The target is a MaoC domain-containing protein dehydratase from Halobacteria.

Target sequence: MPEKSMAELESLVGERRQTVTDLTVEAGKVAEFARAIESQNEMFYDGEAAREAEYDDVPAPLTFTRVAYFPRYRVGDDGSSFGFNLGFDPERTVHGEQEYEYSRPVTVGDTLDGTTELVDVYQKPGTDGTLTFAVLETTYTDADAEVVVIERRTRIEREAADSQ

Starting binder sequence: MKITATDGDATLIIEESPDGRRFTVTLKEGDVEKPLIFIVKSEAARKAVLDNIFDVLFYAFRKDRGAEIVLVFGGKNAEIEIED

Predicted starting complex, target first:
């Protein structure tokens, strides 16, 4: 894929796209996620344990919305960066800072929709050339259209190796 | 509050901001350092973060060509240091 210029990337800043629909937080998926991270906390596996820990129902692990990247939940273009085609070379692209802003815990029984915005693009010098940063923000809302969690992700493309 | 845990080649650093509303989890392995930040806007969210901060993640990011954060804490020669 050809790279996009900074002007092209900047033209996308501020665009918003629905990227996740009907992400239902299922007890089985929570348990599988918790097992994959080897959590020893019984509240992810047992609703009674969650209630003893003073939760109304099983909460999802802190990064659970990552499951939204499975094809089942995505809306529209697949393989893109949260609904945006940044033109980044996959072999030179790394993930930077990731941020989760919780209004309340994600909980079993929630059904979430996600809208993603490209909030910023910028460049910085790096050790091996110019780094291009794209900051994407996905806002997850529940069935009452209330914000539950905002996930902010940074994608970083390194300059091509032959540019040194 | 700051918690530092070392296990083999990895260091996990957890830092709570003075106002208790921001938690930074950093996994450092070699020269790679990836911060994961939790901002809490309710007491319920804060409780969830505090109860689960050590269960931080096997895969935090897409694996399609980018870096990934891999939880390596626990198991071998973990050493834990806690600072107020």
């Amino acid at each position: 894929m050809p790279e996009k210029s900074m002007a092209e990337l900047e033209s996308l800043v501020g665009e918003r796209r629905q990227t996740v629909t009907d992400l239902t937080v299922e007890a089985g998926k929570v348990a599988e996620f918790a097992r994959a991270i080897e959590s020893q906390n019984e509240m992810f596996y047992d609703g009674e344990a969650a209630r003893e820990a003073e939760y109304d129902d099983v909460p999802a692990p802190l990064t659970f919305t990552r499951v939204a990247y499975f094809p089942r939940y995505r809306v529209g273009d697949d393989g893109s960066s949260f609904g945006f085609n940044l033109g980044f070379d996959p072999e030179r692209t790394v993930h930077g800072e990731q941020e989760y802003e919780y209004s309340r815990p994600v909980t079993v029984g929630d059904t979430l929709d996600g809208t993603t915005e490209l909030v910023d693009v910028y460049q910085k010098p790096g050790t091996d050339g110019t780094l291009t940063f794209a900051v994407l923000e996905t806002t997850y809302t529940d069935a009452d259209a209330e914000v539950v969690v905002i996930e902010r992700r940074t994608r970083i493309e390194r300059e091509a190796a032959d540019s040194q | 509050m700051k918690i530092t845990a070392t296990d083999g080649d990895a260091t996990l650093i957890i830092e709570e901001s003075p106002d208790g509303r921001r938690f930074t989890v950093t996994l450092k392995e070699g020269d790679v350092e990836k911060p994961l930040i939790f901002i809490v806007k309710s007491e319920a969210a804060r409780k969830a973060v505090l109860d689960n901060i050590f269960d931080v993640l096997f895969y935090a990011f897409r694996k399609d060509r980018g870096a990934e954060i891999v939880l390596v804490f626990g198991g071998k020669n973990a050493e834990i240091e806690i600072e107020d």

All structures and binding effects described here are computed predictions, not experimental measurements.

## Trial 1: positions 64 and 67

Mutating the binder from D to E at position 64 and A to G at position 67 leaves predicted affinity about the same. Neither position steadily contacts the target before or after, and the starting design remains the parent.

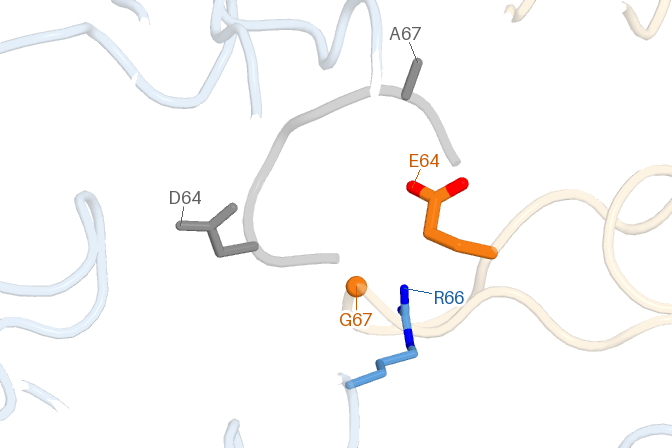
D to E at position 64 and A to G at position 67 near target R66, with the parent superposed; old side chains are gray, new ones orange and target residues blue. In every panel, a dashed line is a polar contact in that particular model; only those that persist from model to model count as bonds in the text.

## Trial 2: position 51

D to M at position 51 is strongly disfavored by the calculation. The helix aspartate hydrogen-bonds to target Y55, a role methionine is poorly suited to fill. That explanation is tentative because the variant cannot be placed reliably on the target.

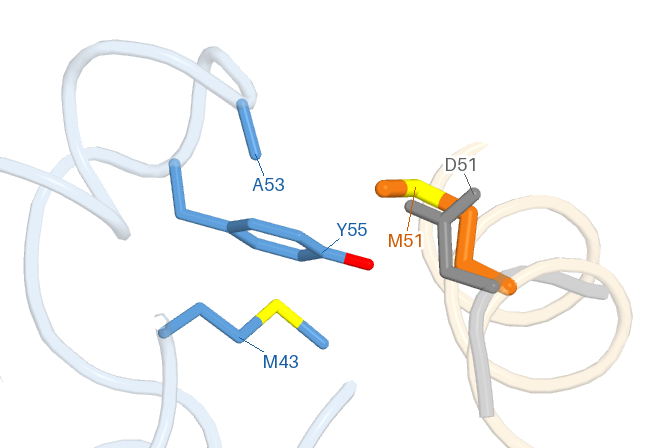
D to M at position 51, with target M43, A53 and Y55.

## Trial 3: position 60

With A to S at position 60, predicted affinity increases, and the variant becomes the parent. Neither residue holds a target contact, so the effect may be indirect. Binder L57 gains packing against target F33 and I37, and binder D55 against target F44, while binder P35, F38 and F58 lose contacts.

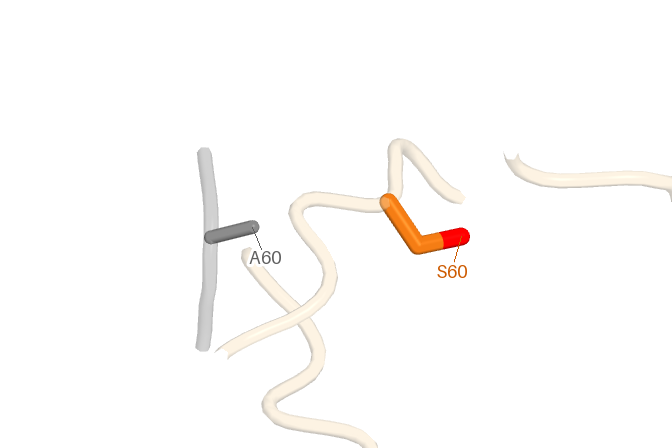
A to S at position 60, with the parent superposed and no target residue close enough to draw.

## Trial 4: positions 36, 37 and 59

Combining L to Y at position 36, I to G at position 37 and Y to D at position 59 sharply decreases predicted affinity. Glycine keeps the backbone hydrogen bonds to target Q98 and Y100 but loses packing against E97 and E99, and may loosen the binder strand. Tyrosine 36 contacts target T63 instead of Y100, while aspartate trades packing against target R66 and H95 for a salt bridge to R66. The individual effects are not separable.

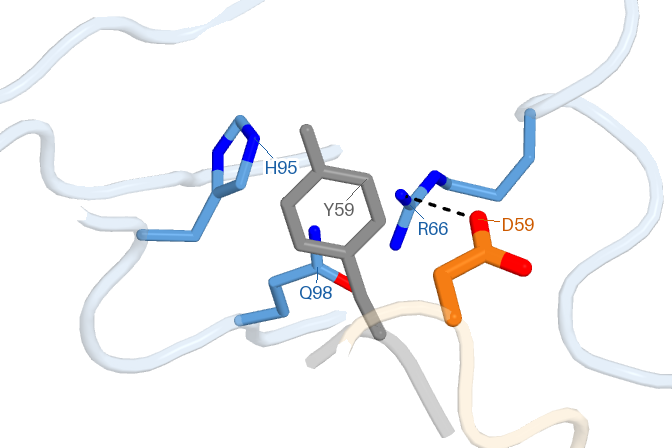
Y to D at position 59, with target R66, H95 and Q98.

## Trial 5: positions 41 and 45

K to A at position 41 with A to I at position 45 is strongly disfavored by the calculation. Position 41 loses its salt bridge to target E101 and backbone bond to Y102. Isoleucine adds contact with target S103, but binder I39 and S42 lose hydrogen bonds to the target backbone, suggesting that the added bulk pries this region apart.

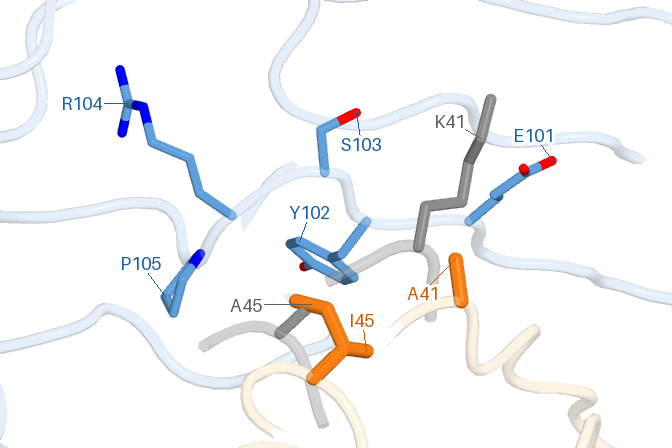
K to A at position 41 and A to I at position 45, with target E101 through P105.

## Trial 6: positions 36 and 59

L to Q at position 36 and Y to L at position 59 together increase predicted affinity and are carried forward. Glutamine retains contact with target Q98 but not Y100, and leucine lies against target R66 and H95 as tyrosine does. Binder E68 gains a hydrogen bond to target H95, though the contacts do not clearly explain the improvement.

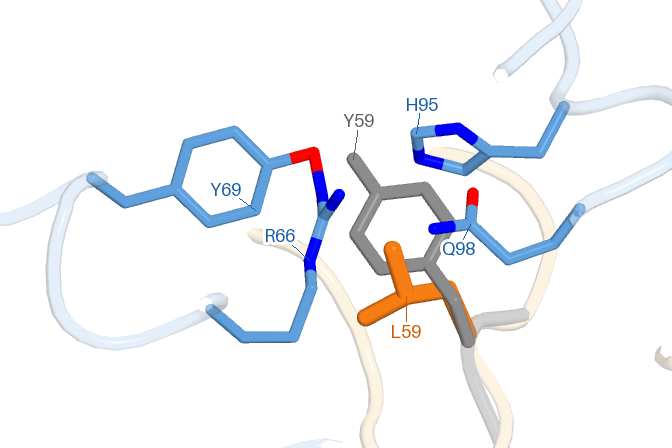
Y to L at position 59, with target R66, Y69, H95 and Q98.

## Trial 7: positions 36 and 39

After Q to L at position 36 and I to R at position 39, predicted affinity is essentially unchanged, and the parent stays. Leucine regains contact with target Y100. Arginine preserves the backbone bonds and adds a salt bridge to target E99, whose benefit may be offset by the cost of desolvating the charges.

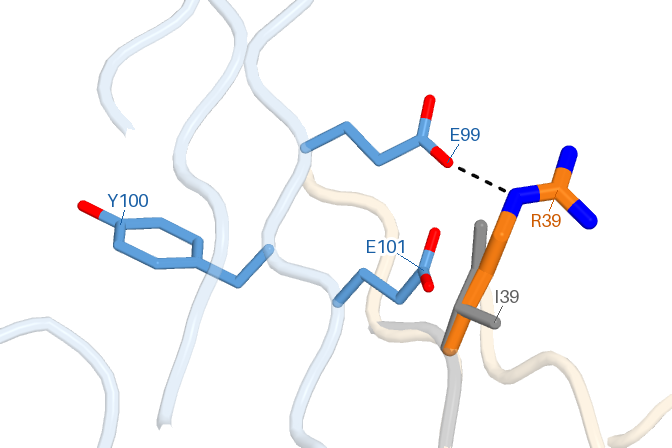
I to R at position 39, with target E99, Y100 and E101.

## Trial 8: positions 39, 55 and 61

This trial combines I to P at position 39, D to S at position 55 and F to Q at position 61. Predicted affinity decreases greatly. Proline has no amide hydrogen to donate, and the backbone bonds from position 39 to target Y100 and Y102 disappear, a likely contributor. Serine also loses the hydrogen bond to target S39, and glutamine exchanges packing against target V94 for marginal contact with H95.

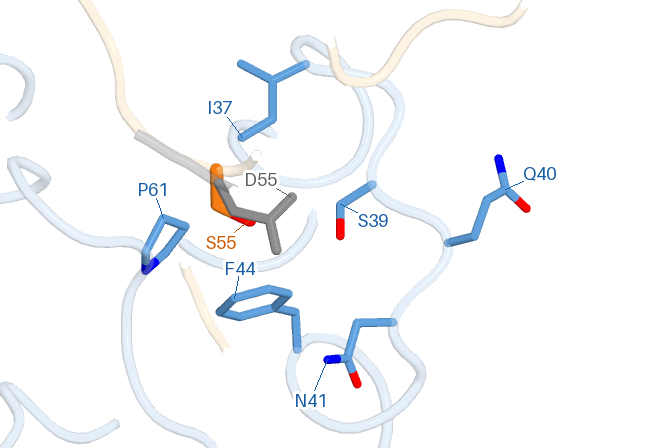
D to S at position 55, with target S39, N41 and F44.

## Trial 9: positions 35, 57 and 59

P to T at position 35, L to P at position 57 and L to Y at position 59 are jointly favored by the calculation, giving a new parent. Position 35 still only grazes target Q98. Binder P57 keeps the hydrophobic contacts with target F33 and I37 but loses leucine's packing and backbone hydrogen bond with T63. Binder Y59 now packs against and hydrogen-bonds to that threonine, possibly compensating, and binder R22 gains a salt bridge to target E99. No single mutation can be credited.

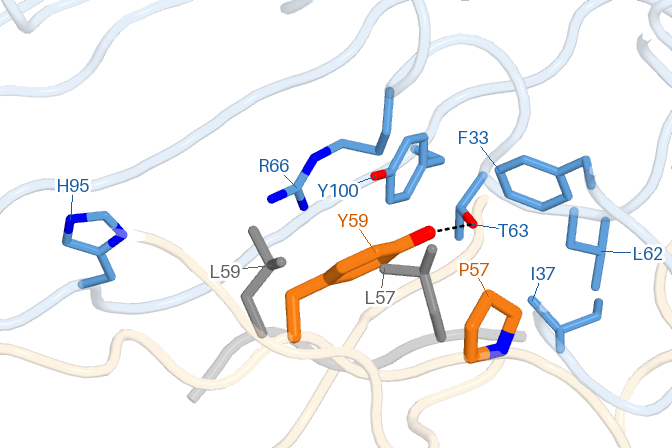
L to P at position 57 and L to Y at position 59, with target F33, I37, T63 and R66.

## Trial 10: positions 52, 55 and 63

With N to V at position 52, D to T at position 55 and K to Q at position 63, predicted affinity decreases. These positions lose their hydrogen bonds to target N41, S39 and the E91 backbone, respectively. Valine still packs against target F44 and L62, and glutamine removes a positive charge near target R158, but the polar losses appear to dominate.

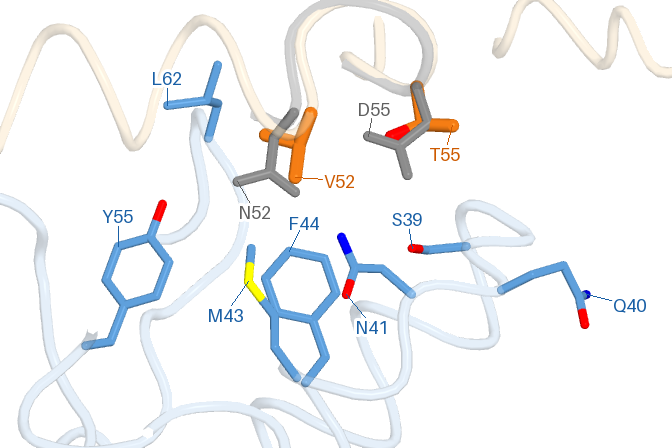
N to V at position 52 and D to T at position 55, with target S39, N41, F44 and L62.

## Trial 11: glutamine at position 61

F to Q at position 61 has little effect on predicted affinity and is not retained. Phenylalanine only brushes target H95, and glutamine makes similarly light contact with T93 through H95, so there seems to be little packing to lose.

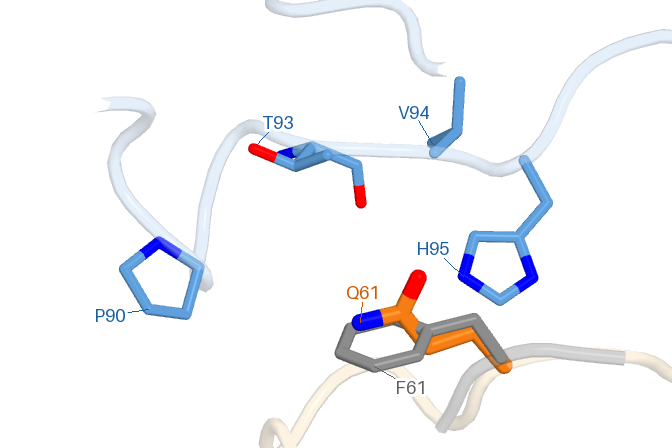
F to Q at position 61, with target P90, T93, V94 and H95.

## Trial 12: aspartate at position 61

F to D at position 61 is about neutral in the calculation, leaving the parent in place. Aspartate rests against target H95 more fully than phenylalanine does. Tolerance of aromatic, polar and charged residues suggests that this side chain contributes little.

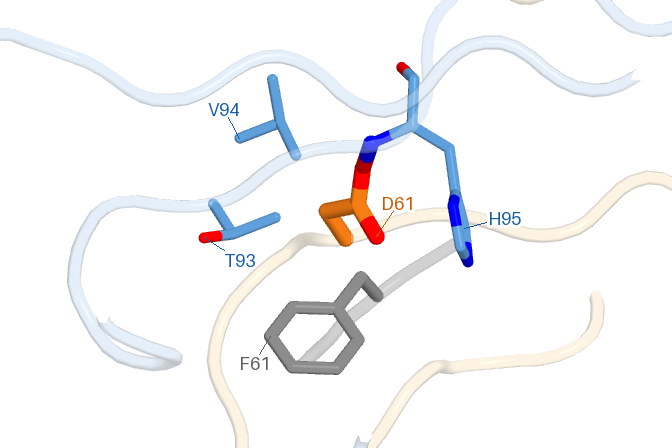
F to D at position 61, with target T93, V94 and H95.

## Trial 13: position 22

Changing R to L at position 22 leaves predicted affinity roughly level, and the parent is kept. The salt bridge to target E99 disappears with no replacement contact, implying that it is dispensable.

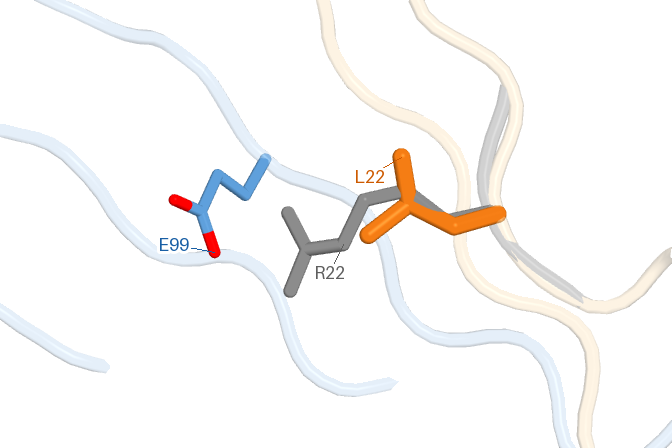
R to L at position 22, with target E99.

## Trial 14: positions 36 and 39

Q to L at position 36 with I to P at position 39 causes a large decrease in predicted affinity. Leucine adds contact with target Y100, as in trial 7, where it is tolerated. Proline still packs against target E99 and E101 but loses the backbone bonds to Y100 and Y102, and binder K41 loses its backbone bond too. As in trial 8, broken strand pairing is the likely cause.

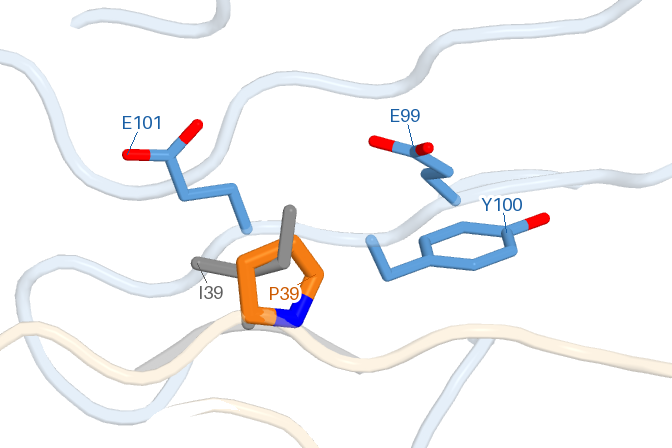
I to P at position 39, with target E99, Y100 and E101.

## Trial 15: positions 39 and 41

I to L at position 39 and K to I at position 41 make no appreciable difference to predicted affinity and are not carried forward. These positions lose packing against target E99 and the salt bridge to E101, but keep their backbone bonds. The pairing apparently matters more than the charge.

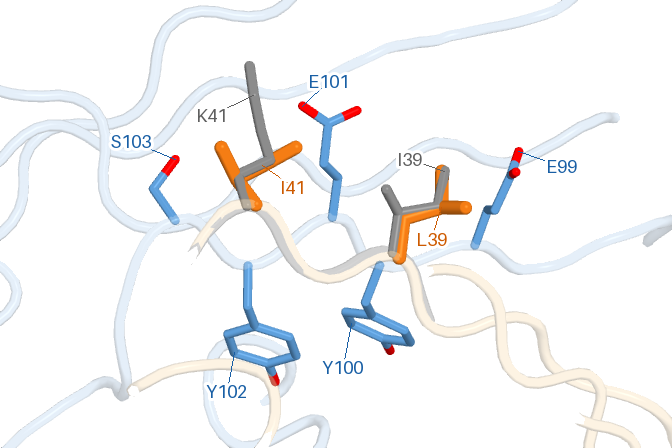
I to L at position 39 and K to I at position 41, with target E99 through S103.

## Trial 16: positions 45 and 61

A to E at position 45 with F to L at position 61 is heavily disfavored by the calculation. Position 61 remains peripheral and tolerates other residues, which points to position 45. Like isoleucine in trial 5, glutamate adds contact with target S103, while binder S42 loses its hydrogen bond there and binder F38 loses packing against target Y102. Crowding would explain both results.

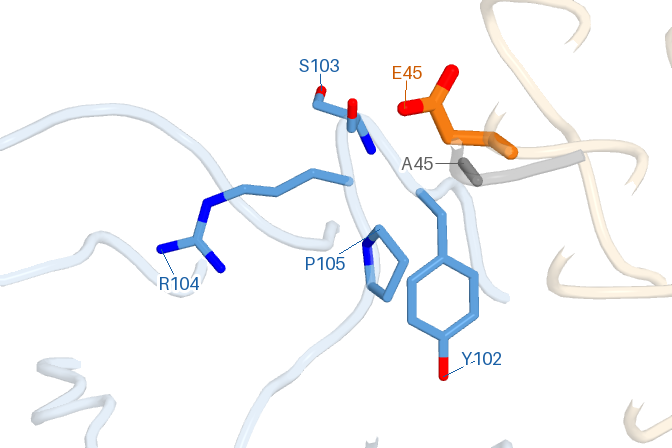
A to E at position 45, with target Y102 through P105.

## Final design and target preferences

The best design is the variant from trial 9, with predicted affinity far above the start. Its net mutations are P to T at position 35, L to Q at position 36, L to P at position 57 and A to S at position 60.

Final binder sequence: MKITATDGDATLIIEESPDGRRFTVTLKEGDVEKTQIFIVKSEAARKAVLDNIFDVPFYSFRKDRGAEIVLVFGGKNAEIEIED

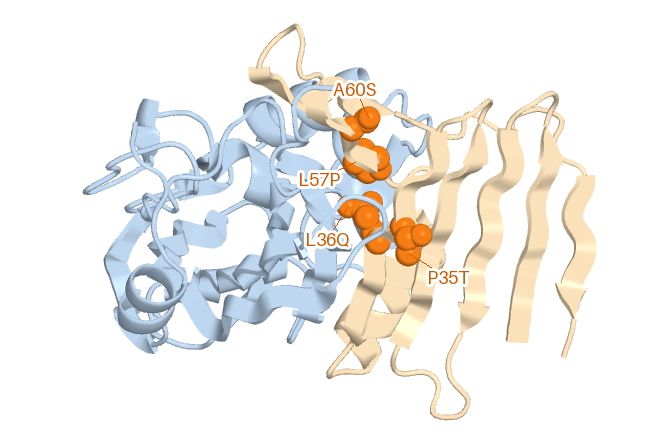
The final complex, with the target pale blue, the binder pale orange and side chains that differ from the start as orange spheres.

The predictions favor a binder whose positions 37, 39 and 41 pair through the backbone with target Q98, Y100 and Y102. Isoleucine suits position 37, position 39 accepts isoleucine, leucine or arginine, and position 41 accepts lysine or isoleucine. Nearby position 45 appears to need a small residue such as alanine.

They also favor hydrogen-bonding side chains at binder positions 51, 52 and 55, facing target Y55, N41 and S39, and serine at position 60. The best design places nonpolar P57 against target F33 and I37, and its Y59 against target T63 and R66. The side chain at position 61 and salt bridges to target E99 and E101 seem to matter little. The calculations argue against methionine at position 51 and, from combined mutations, against proline at 39, glycine at 37, bulk at 45 and loss of the hydrogen bonds at 52, 55 and 63.